The target is arsenate reductase (glutaredoxin) from Bacteroidota.

Target sequence: MIIYYNPRCSKCREAKELLEDNKCDFEIRDYLSIPPSKKEIKDLLDKLGVLAYDIIRKKESLFLEKYSDKKYTNTQWIKILSENPILMERPIVVDGEKAVVGRPPVLILDLLNRSKRKK

Starting nanobody, numbered sequentially along the chain: EVQLVESGGGLVQPGGSLRLSCAASGFTSKTLSNIGWVRRAPGKGEELVARLYGRNGITYYADSVKGRFTISADISKNTAYLQMNSLRVEDTAVYYCARASGFDLSIETFYIWGQGTLVTVSS

Computed backbone of the complex, before any changes:
């Protein structure tokens, strides 16, 4: 289990607390210090089942300045995210082949419950 | 070009059921994720009724419909559904299928809208 995490984000801190309270074993992905590759982003989007545009932080100043009036393909948005990790929405929790954007953070509990229901 | 087309609206008695369909075109199967249903009752604003979050079966329902309505998707048909059971007069509205570009519950995140389908619940 992996959490894409920014310690300055209150939703990320709440999500991490939920995982800890549920006794989950997880790794922290510091995506701001070590930007995800295009392949990592593609794999993440596949697990989430969404487009790259869907995980862009659209209130971020970089987006508003450079990208808000532009139309790009999904492949181009993936490249933009890999080059500008500040634009990536967080937290994201990955559990095997499934993932969720923890907004609100309680959606992470739904991911955990579905994993337990596999049996 | 991406299009959403709703169907299945109509007149139904209180306590009845309807299933709304939202056919998506111009998208891959990933776009059925983040589909939501928004309704607009006469003289009222827009209300997010139900929403899919990604493809992991995670859902949202407004308190007014929880336990009565079920959102689902059939990827093979590129179609999302809203099953509406135990319908009430206050469920009368135009129902819009829409796709969100973010993960909050704000109507402002919806950037692709269908034309709407009218549901009338009346004796």
């Amino acid at each position: 289990m992996i959490i894409y995490y920014n310690p300055r984000c209150s939703k990320c801190r709440e999500a991490k607390e939920l995982l800890e309270d549920n006794k989950c074993d997880f790794e922290i992905r510091d995506y701001l210090s070590i930007p995800p590759s295009k392949k990592e982003i593609k794999d993440l989007l596949d697990k989430l089942g969404v487009l790259a545009y869907d995980i862009i932080r659209k209130k971020e100043s970089l987006f508003l300045e450079k990208y808000s009036d532009k139309k790009y393909t999904n492949t181009q948005w993936i490249k933009i995210l890999s080059e500008n990790p500040i634009l990536m929405e967080r937290p994201i929790v990955v559990d095997g082949e499934k993932a969720v954007v923890g907004r609100p953070p309680v959606l992470i509990l739904d991911l955990l419950n579905r994993s337990k229901r596999k049996k | 070009e991406v299009q959403l087309v709703e169907s299945g609206g109509g007149l139904v008695q209180p306590g009845g059921s309807l299933r709304l369909s939202c056919a998506a075109s111009g998208f891959t199967s990933k776009t059925l994720s983040n589909i939501g249903w928004v309704r607009r009752a006469p003289g009222k604003g827009e209300e997010l009724v139900a929403r899919l979050y990604g493809r992991n079966g995670i859902t949202y329902y407004a308190d007014s419909v929880k336990g009565r309505f079920t959102i689902s998707a059939d990827i093979s048909k590129n179609t999302a559904y809203l099953q509406m059971n135990s319908l009430r007069v206050e469920d009368t509205a135009v129902y819009y299928c829409a796709r969100a570009s973010g993960f909050d519950l704000s109507i402002e995140t919806f950037y692709i809208w269908g034309q709407g389908t009218l549901v009338t619940v009346s004796s």

All structures and binding effects described here come from computational prediction, not from laboratory measurement.

Round 1 makes the swap Phe103Leu in the binder's CDR3. The starting design, which is the first template, has no reliable placement on the target, so Phe103 has no contacts to report. According to the prediction, the variant binds worse than the template. It cannot be placed reliably either, so contacts do not explain the loss, and Phe103 stays.

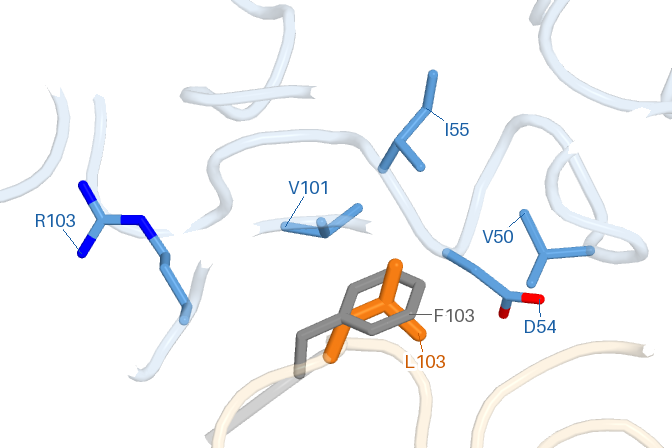
Phe103Leu with target Val50, Asp54, Ile55, Val101 and Arg103, showing the old side chain in gray, the new one in orange and target residues in blue. In every panel, a dashed line is a polar contact in that particular model; the text counts only contacts that most of the models share.

Round 2 tries Asn34Leu in CDR1, where the asparagine likewise has no assignable partners. Against the target, the variant is predicted to perform better than the template. The binder now takes up a defined position, with Leu34 against target Val50 and Asp54. A nonpolar side chain probably suits the valine better than an amide does. This variant becomes the template.

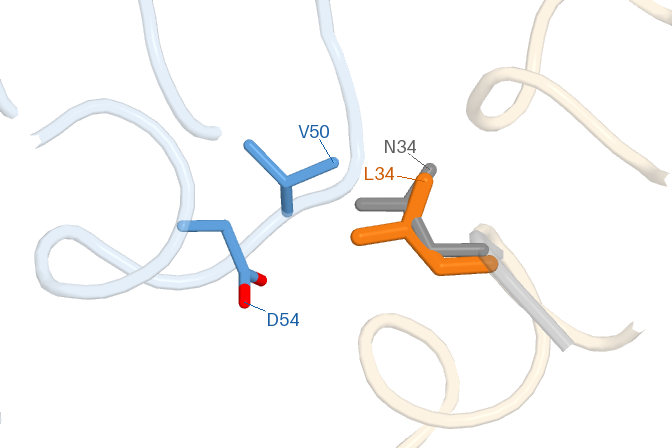
Asn34Leu with target Val50 and Asp54.

Round 3 applies Phe103Leu to the new template, in which the ring lies against target Val50, Asp54, Ile55 and Val101. The swap produces a predicted loss in binding. The binder's position becomes uncertain again, suggesting that leucine cannot cover this mostly hydrophobic patch as the larger, flat ring does. Phe103 is kept.

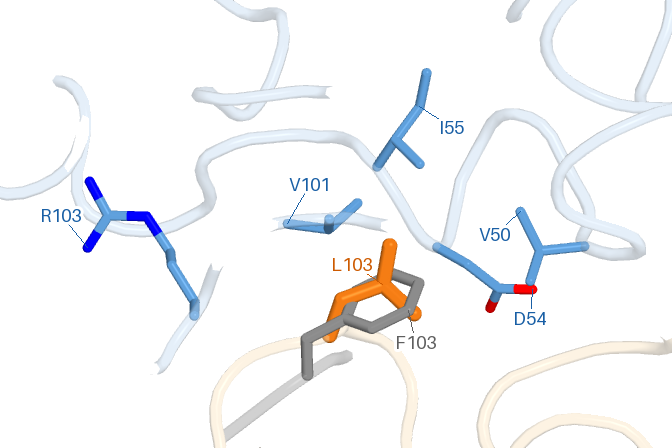
Phe103Leu with target Val50, Asp54, Ile55, Val101 and Arg103.

Round 4 combines Tyr53Leu and Arg55Leu in CDR2. Tyr53 rests on target Leu107, while Arg55 lies against target Leu48 and Gly49, hydrogen-bonds to the backbone of Asp46 and shares a backbone-to-backbone bond with Leu48. The pair is expected to leave the binder holding the target far more tightly.

Leu53 keeps the Leu107 contact, and Leu55 rests on Gly49, which is now its backbone partner. Binder Ser33 moves from the Gly49 backbone to touch target Val50 and hydrogen-bond with Asp54, and binder Asn56 gains a bond to the Leu48 backbone. Binder Leu34 and Ile58 release target Val50 and Asp110, respectively. The smaller side chains may let both loops seat better, though neither swap can be credited alone. Both enter the template.

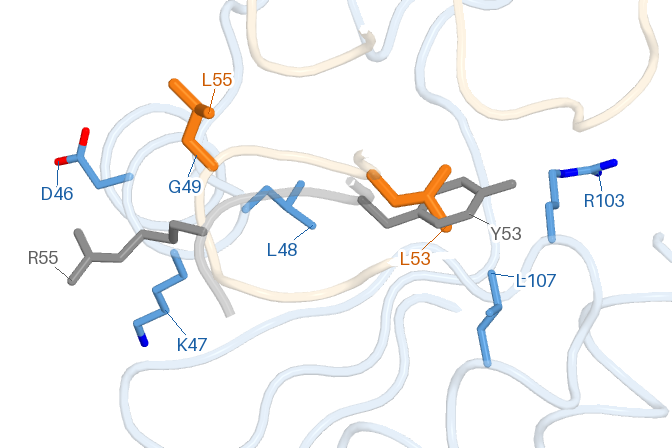
Tyr53Leu and Arg55Leu with target Asp46, Lys47, Leu48, Gly49, Arg103 and Leu107.

Round 5 tests Leu53Phe, replacing the leucine that rests on target Leu107. According to the prediction, this variant binds far worse than the template. Phe53 still reaches Leu107, but binder Ser33 loses its bond to target Asp54, binder Leu55 no longer packs against target Gly49, and binder Ile58 returns to target Asp110. The ring may be too bulky to let its neighbours settle. Leu53 stays.

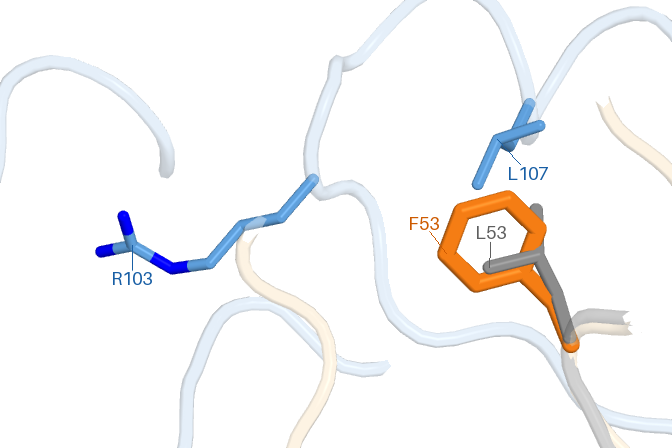
Leu53Phe with target Arg103 and Leu107.

Round 6 pairs Gly54Leu in CDR2 with Ser101Asp in CDR3. Gly54 only grazes target Leu48, Gly49 and Val50, whereas Ser101 lies against target Lys58 and bonds to it through its own backbone. The variant is predicted to perform far worse than the template and is dropped. No dependable complex emerges, so contacts offer no explanation. Leucine may crowd a space that fits glycine, and any attraction between aspartate and Lys58 apparently fails to rescue the pair.

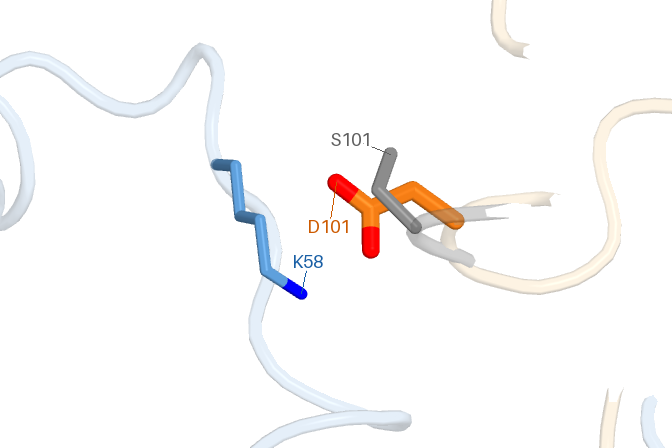
Ser101Asp with target Lys58, the variant being laid onto the template's pose.

Round 7 brings in Ser33Gly and Gly102Lys. Ser33 touches target Val50 and hydrogen-bonds to Asp54, which binder Gly102 only brushes. Introduced into the template, the swaps produce a large predicted loss in binding. Gly33 has only a faint contact with target Gly49, and Lys102 forms no salt bridge with Asp54. Binder Asn56 and Ile58 shift toward target Lys98 and Leu111. Removing the serine may unseat the loops, but the lysine could also contribute. Neither is kept.

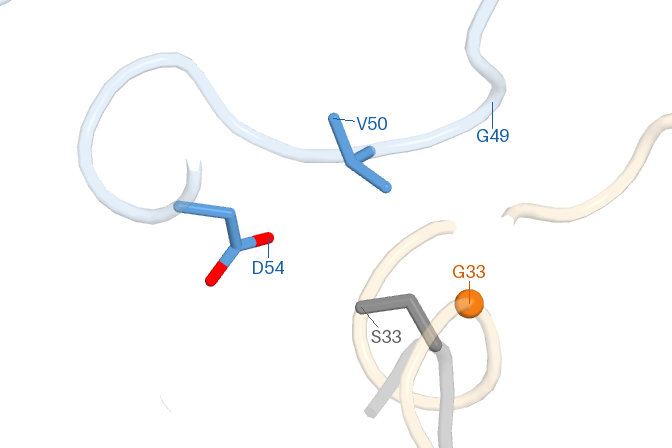
Ser33Gly with target Gly49, Val50 and Asp54.

Round 8 makes Leu53Tyr and Gly102Ser, where the leucine contacts target Leu107 and the glycine skims target Asp54. In the model, these swaps leave the binder attached far less tightly. Both new residues keep the same partners, while binder Ile58 loses target Arg114. That modest change explains little, although the result agrees with round 5 in suggesting that an aromatic ring fits poorly at position 53. Ser102 may share the cost, and the template stands.

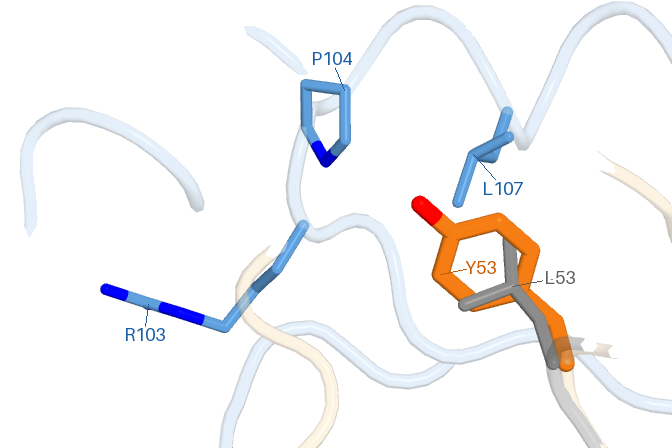
Leu53Tyr with target Arg103, Pro104 and Leu107.

Round 9 alters adjacent CDR3 residues with Gly102Asp and Phe103Asn. Gly102 is in slight contact with target Asp54, and Phe103 covers target Val50, Asp54 and Val101. According to the prediction, the variant binds far worse than the template. Asn103 retains only Val101, Asp102 hardly reaches target Asp54 and Lys58, and binder Ser33 loses its hydrogen bond. Uncovering a hydrophobic patch and placing one carboxylate near another are both plausible causes. The pair is discarded.

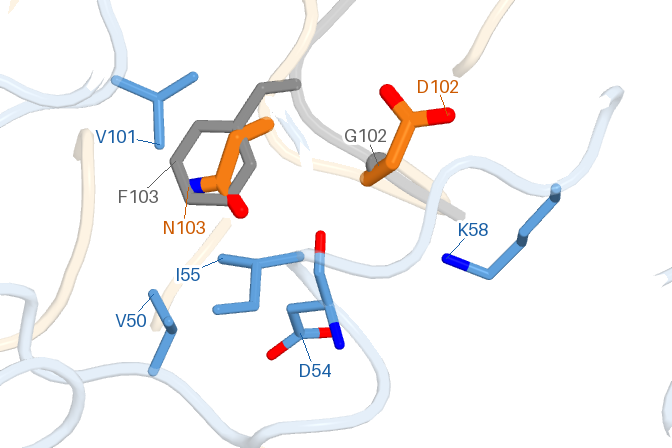
Gly102Asp and Phe103Asn with target Val50, Asp54, Ile55, Lys58 and Val101.

Round 10 couples Ser33Gly with Leu52Asn. Ser33 engages target Val50 and Asp54, while Leu52 in CDR2 has no consistent target partner. Against the target, the variant is expected to perform worse than the template. Gly33 merely grazes target Gly49, Asn52 finds no lasting contact, and binder Asn56 lets go of target Leu48 and Arg114. The missing serine is again a likely factor, though Leu52 could matter by supporting the loop from within. The template is unchanged.

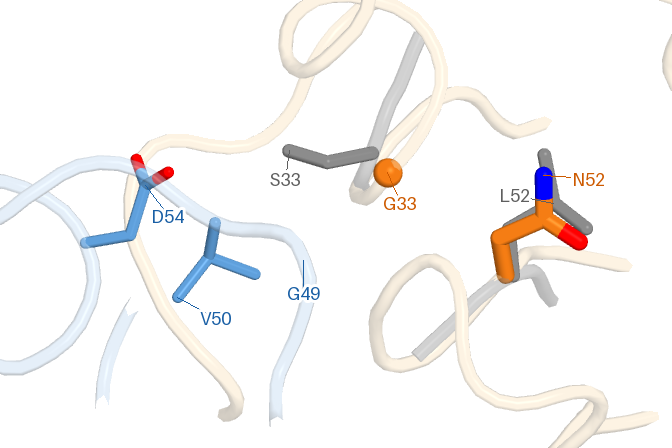
Ser33Gly and Leu52Asn with target Gly49, Val50 and Asp54.

Round 11 tries Thr59Asn in CDR2, where the threonine lightly touches target Leu107 and Asp110. Introduced into the template, the swap produces a computed loss in binding. Asn59 brushes only Asp110, and binder Ile58 now leans on that residue as well. These small changes do not clearly explain the loss; perhaps the branched threonine helps hold the local backbone in shape. Thr59 remains.

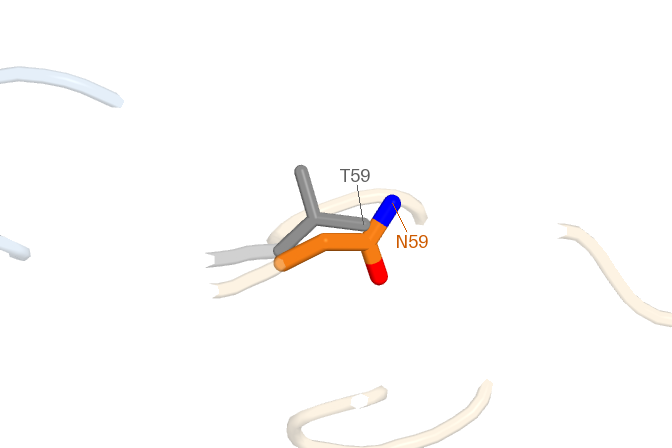
Thr59Asn, with no target residue close enough to be drawn.

Round 12 tests Gly57Asn, at a CDR2 glycine that just reaches target Arg114. The swap is predicted to leave the binder holding the target about as tightly as before. The Asn57 backbone bonds to Arg114 and binder Phe103 picks up target Ile55, but binder Ser33 loses its bond to target Asp54. The gains and the loss may cancel, and the template keeps Gly57.

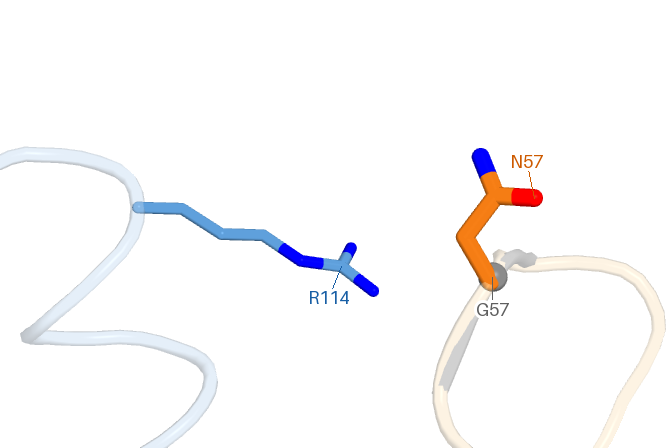
Gly57Asn with target Arg114.

Round 13 makes Ser33Tyr, replacing the serine that sits on target Val50 and bonds to Asp54. According to the prediction, the variant binds far worse than the template. Tyr33 lies against target Gly49 instead. Binder Leu55 switches its backbone bond from Gly49 to target Leu48, and binder Asn56 loses its hold on Leu48. Tyrosine also has a hydroxyl, but probably carries it too far out, on a ring that displaces CDR2. Ser33 stays.

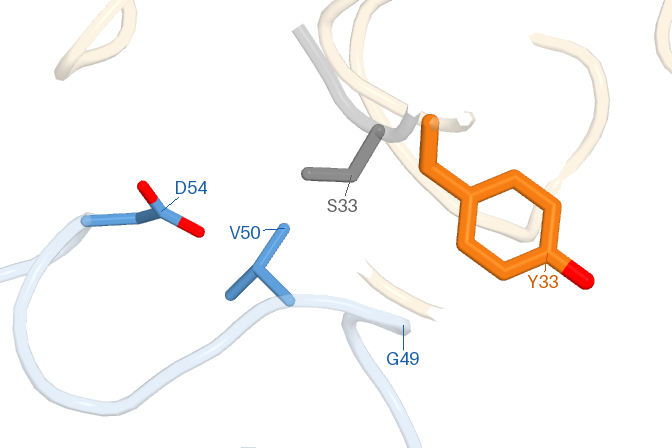
Ser33Tyr with target Gly49, Val50 and Asp54.

Round 14 combines Ser33Gly and Leu34Asn in CDR1. Both existing residues contact target Asp54, and the serine also touches Val50. The variant's predicted performance is far below the template's. Gly33 only skims target Gly49 and Val50, Asn34 only skims Val50 and Asp54, and binder Lys30 moves from target Leu51 to Asp46. CDR1 seems to lose its close fit, in keeping with the preference for leucine in round 2. Neither swap is carried forward.

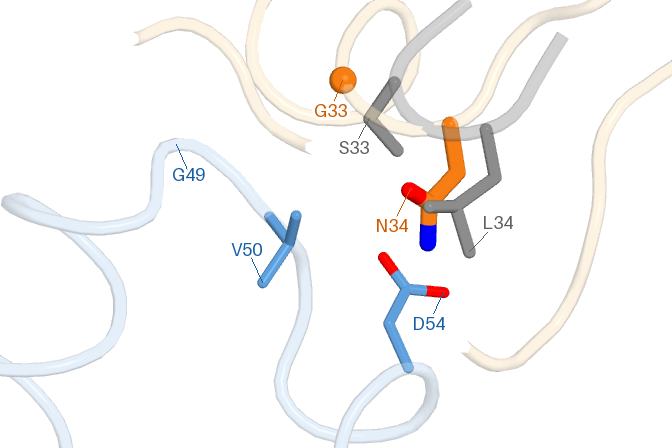
Ser33Gly and Leu34Asn with target Gly49, Val50 and Asp54.

Round 15 pairs Lys30Gln with Asn56Ser. Lys30 rests on target Leu51. Asn56 lies against target Leu48, hydrogen-bonds to the backbones of Leu48 and Ala99, and uses its own backbone to bond with target Arg114. Placed in the template, the swaps produce a modelled loss in binding. Gln30 keeps Leu51 and adds target Val50, but Ser56 keeps only the Ala99 bond. Serine is probably too short to bridge these segments, although Gln30 is not ruled out as a cause. Both are dropped.

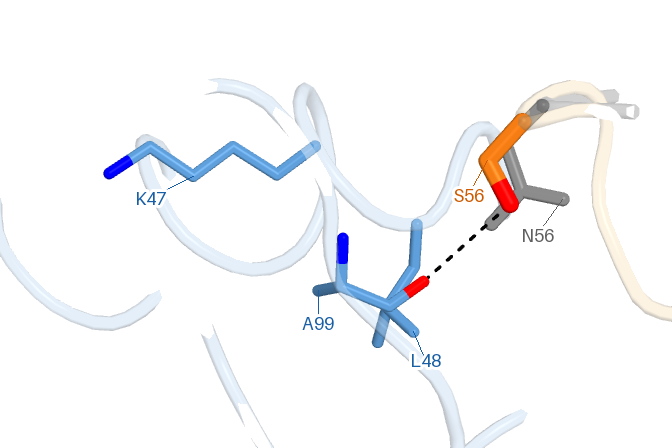
Asn56Ser with target Lys47, Leu48 and Ala99.

Round 16 introduces Leu34Phe and Ile58Pro. Leu34 contacts target Asp54, and Ile58 lies against target Val100 and Arg114. The pair is expected to leave the binder attached far less tightly. Phe34 adds target Val50, and Pro58 touches target Val100, Leu107 and Asp110. However, binder Leu53 leaves Leu107, and binder Ser33 and Asn56 lose their bonds to target Asp54 and Leu48. Proline may distort CDR2, or the larger ring may shift the binder. The template is retained.

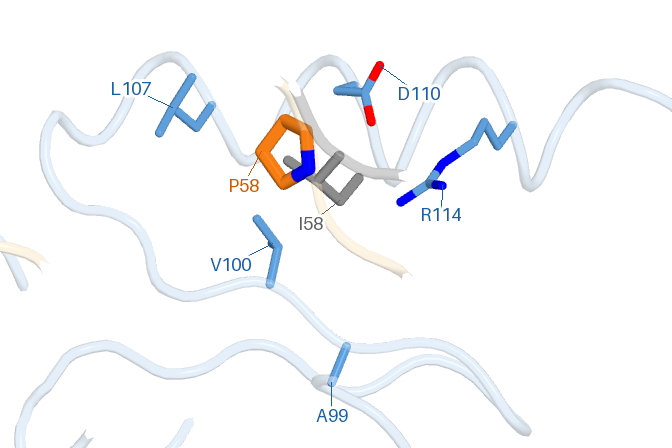
Ile58Pro with target Ala99, Val100, Leu107, Asp110 and Arg114.

The best design overall is the round 4 variant, carrying Asn34Leu, Tyr53Leu and Arg55Leu. It is predicted to bind far better than the start, with moderate confidence in its modelled interface.

Final sequence: EVQLVESGGGLVQPGGSLRLSCAASGFTSKTLSLIGWVRRAPGKGEELVARLLGLNGITYYADSVKGRFTISADISKNTAYLQMNSLRVEDTAVYYCARASGFDLSIETFYIWGQGTLVTVSS

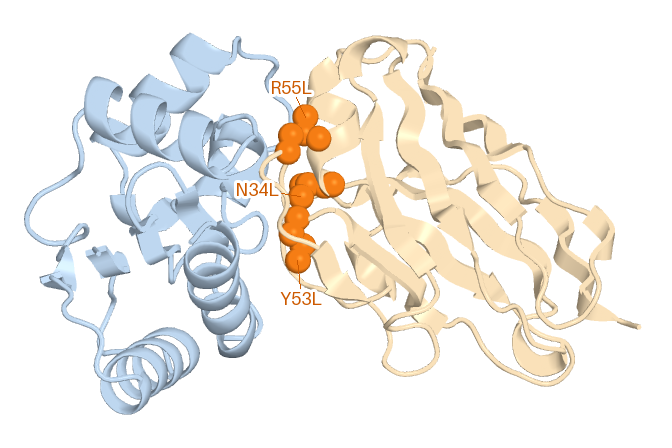
The whole final complex, with the target in pale blue, the binder in pale orange and the side chains that differ from the start as orange spheres.

The predictions favor a binder that fits closely around target Val50 and Asp54. In CDR1 this means a small, polar serine at 33 and leucine rather than asparagine at 34, with Lys30 resting on target Leu51. In CDR3 it means phenylalanine at 103 to span target Val50 and Val101. Binder Arg99 adds a salt bridge to Asp54 and Ser101 holds target Lys58, though neither is tested alone.

In CDR2, the predictions favor leucines at 53 and 55, against target Leu107 and Gly49. The best design also keeps asparagine at 56 to bridge the target's Leu48 and Ala99 backbones, isoleucine at 58 against target Val100 and Arg114, and threonine at 59.

They disfavor aromatic rings at binder positions 33 and 53, smaller side chains at 103 and asparagine at 59. Glycine at 33, serine at 56, proline at 58 and replacements for Gly54 or Gly102 also fare poorly, but are seen only in paired swaps. Across the site, preserving the joint fit of the loops appears to count for more than adding a contact at one position.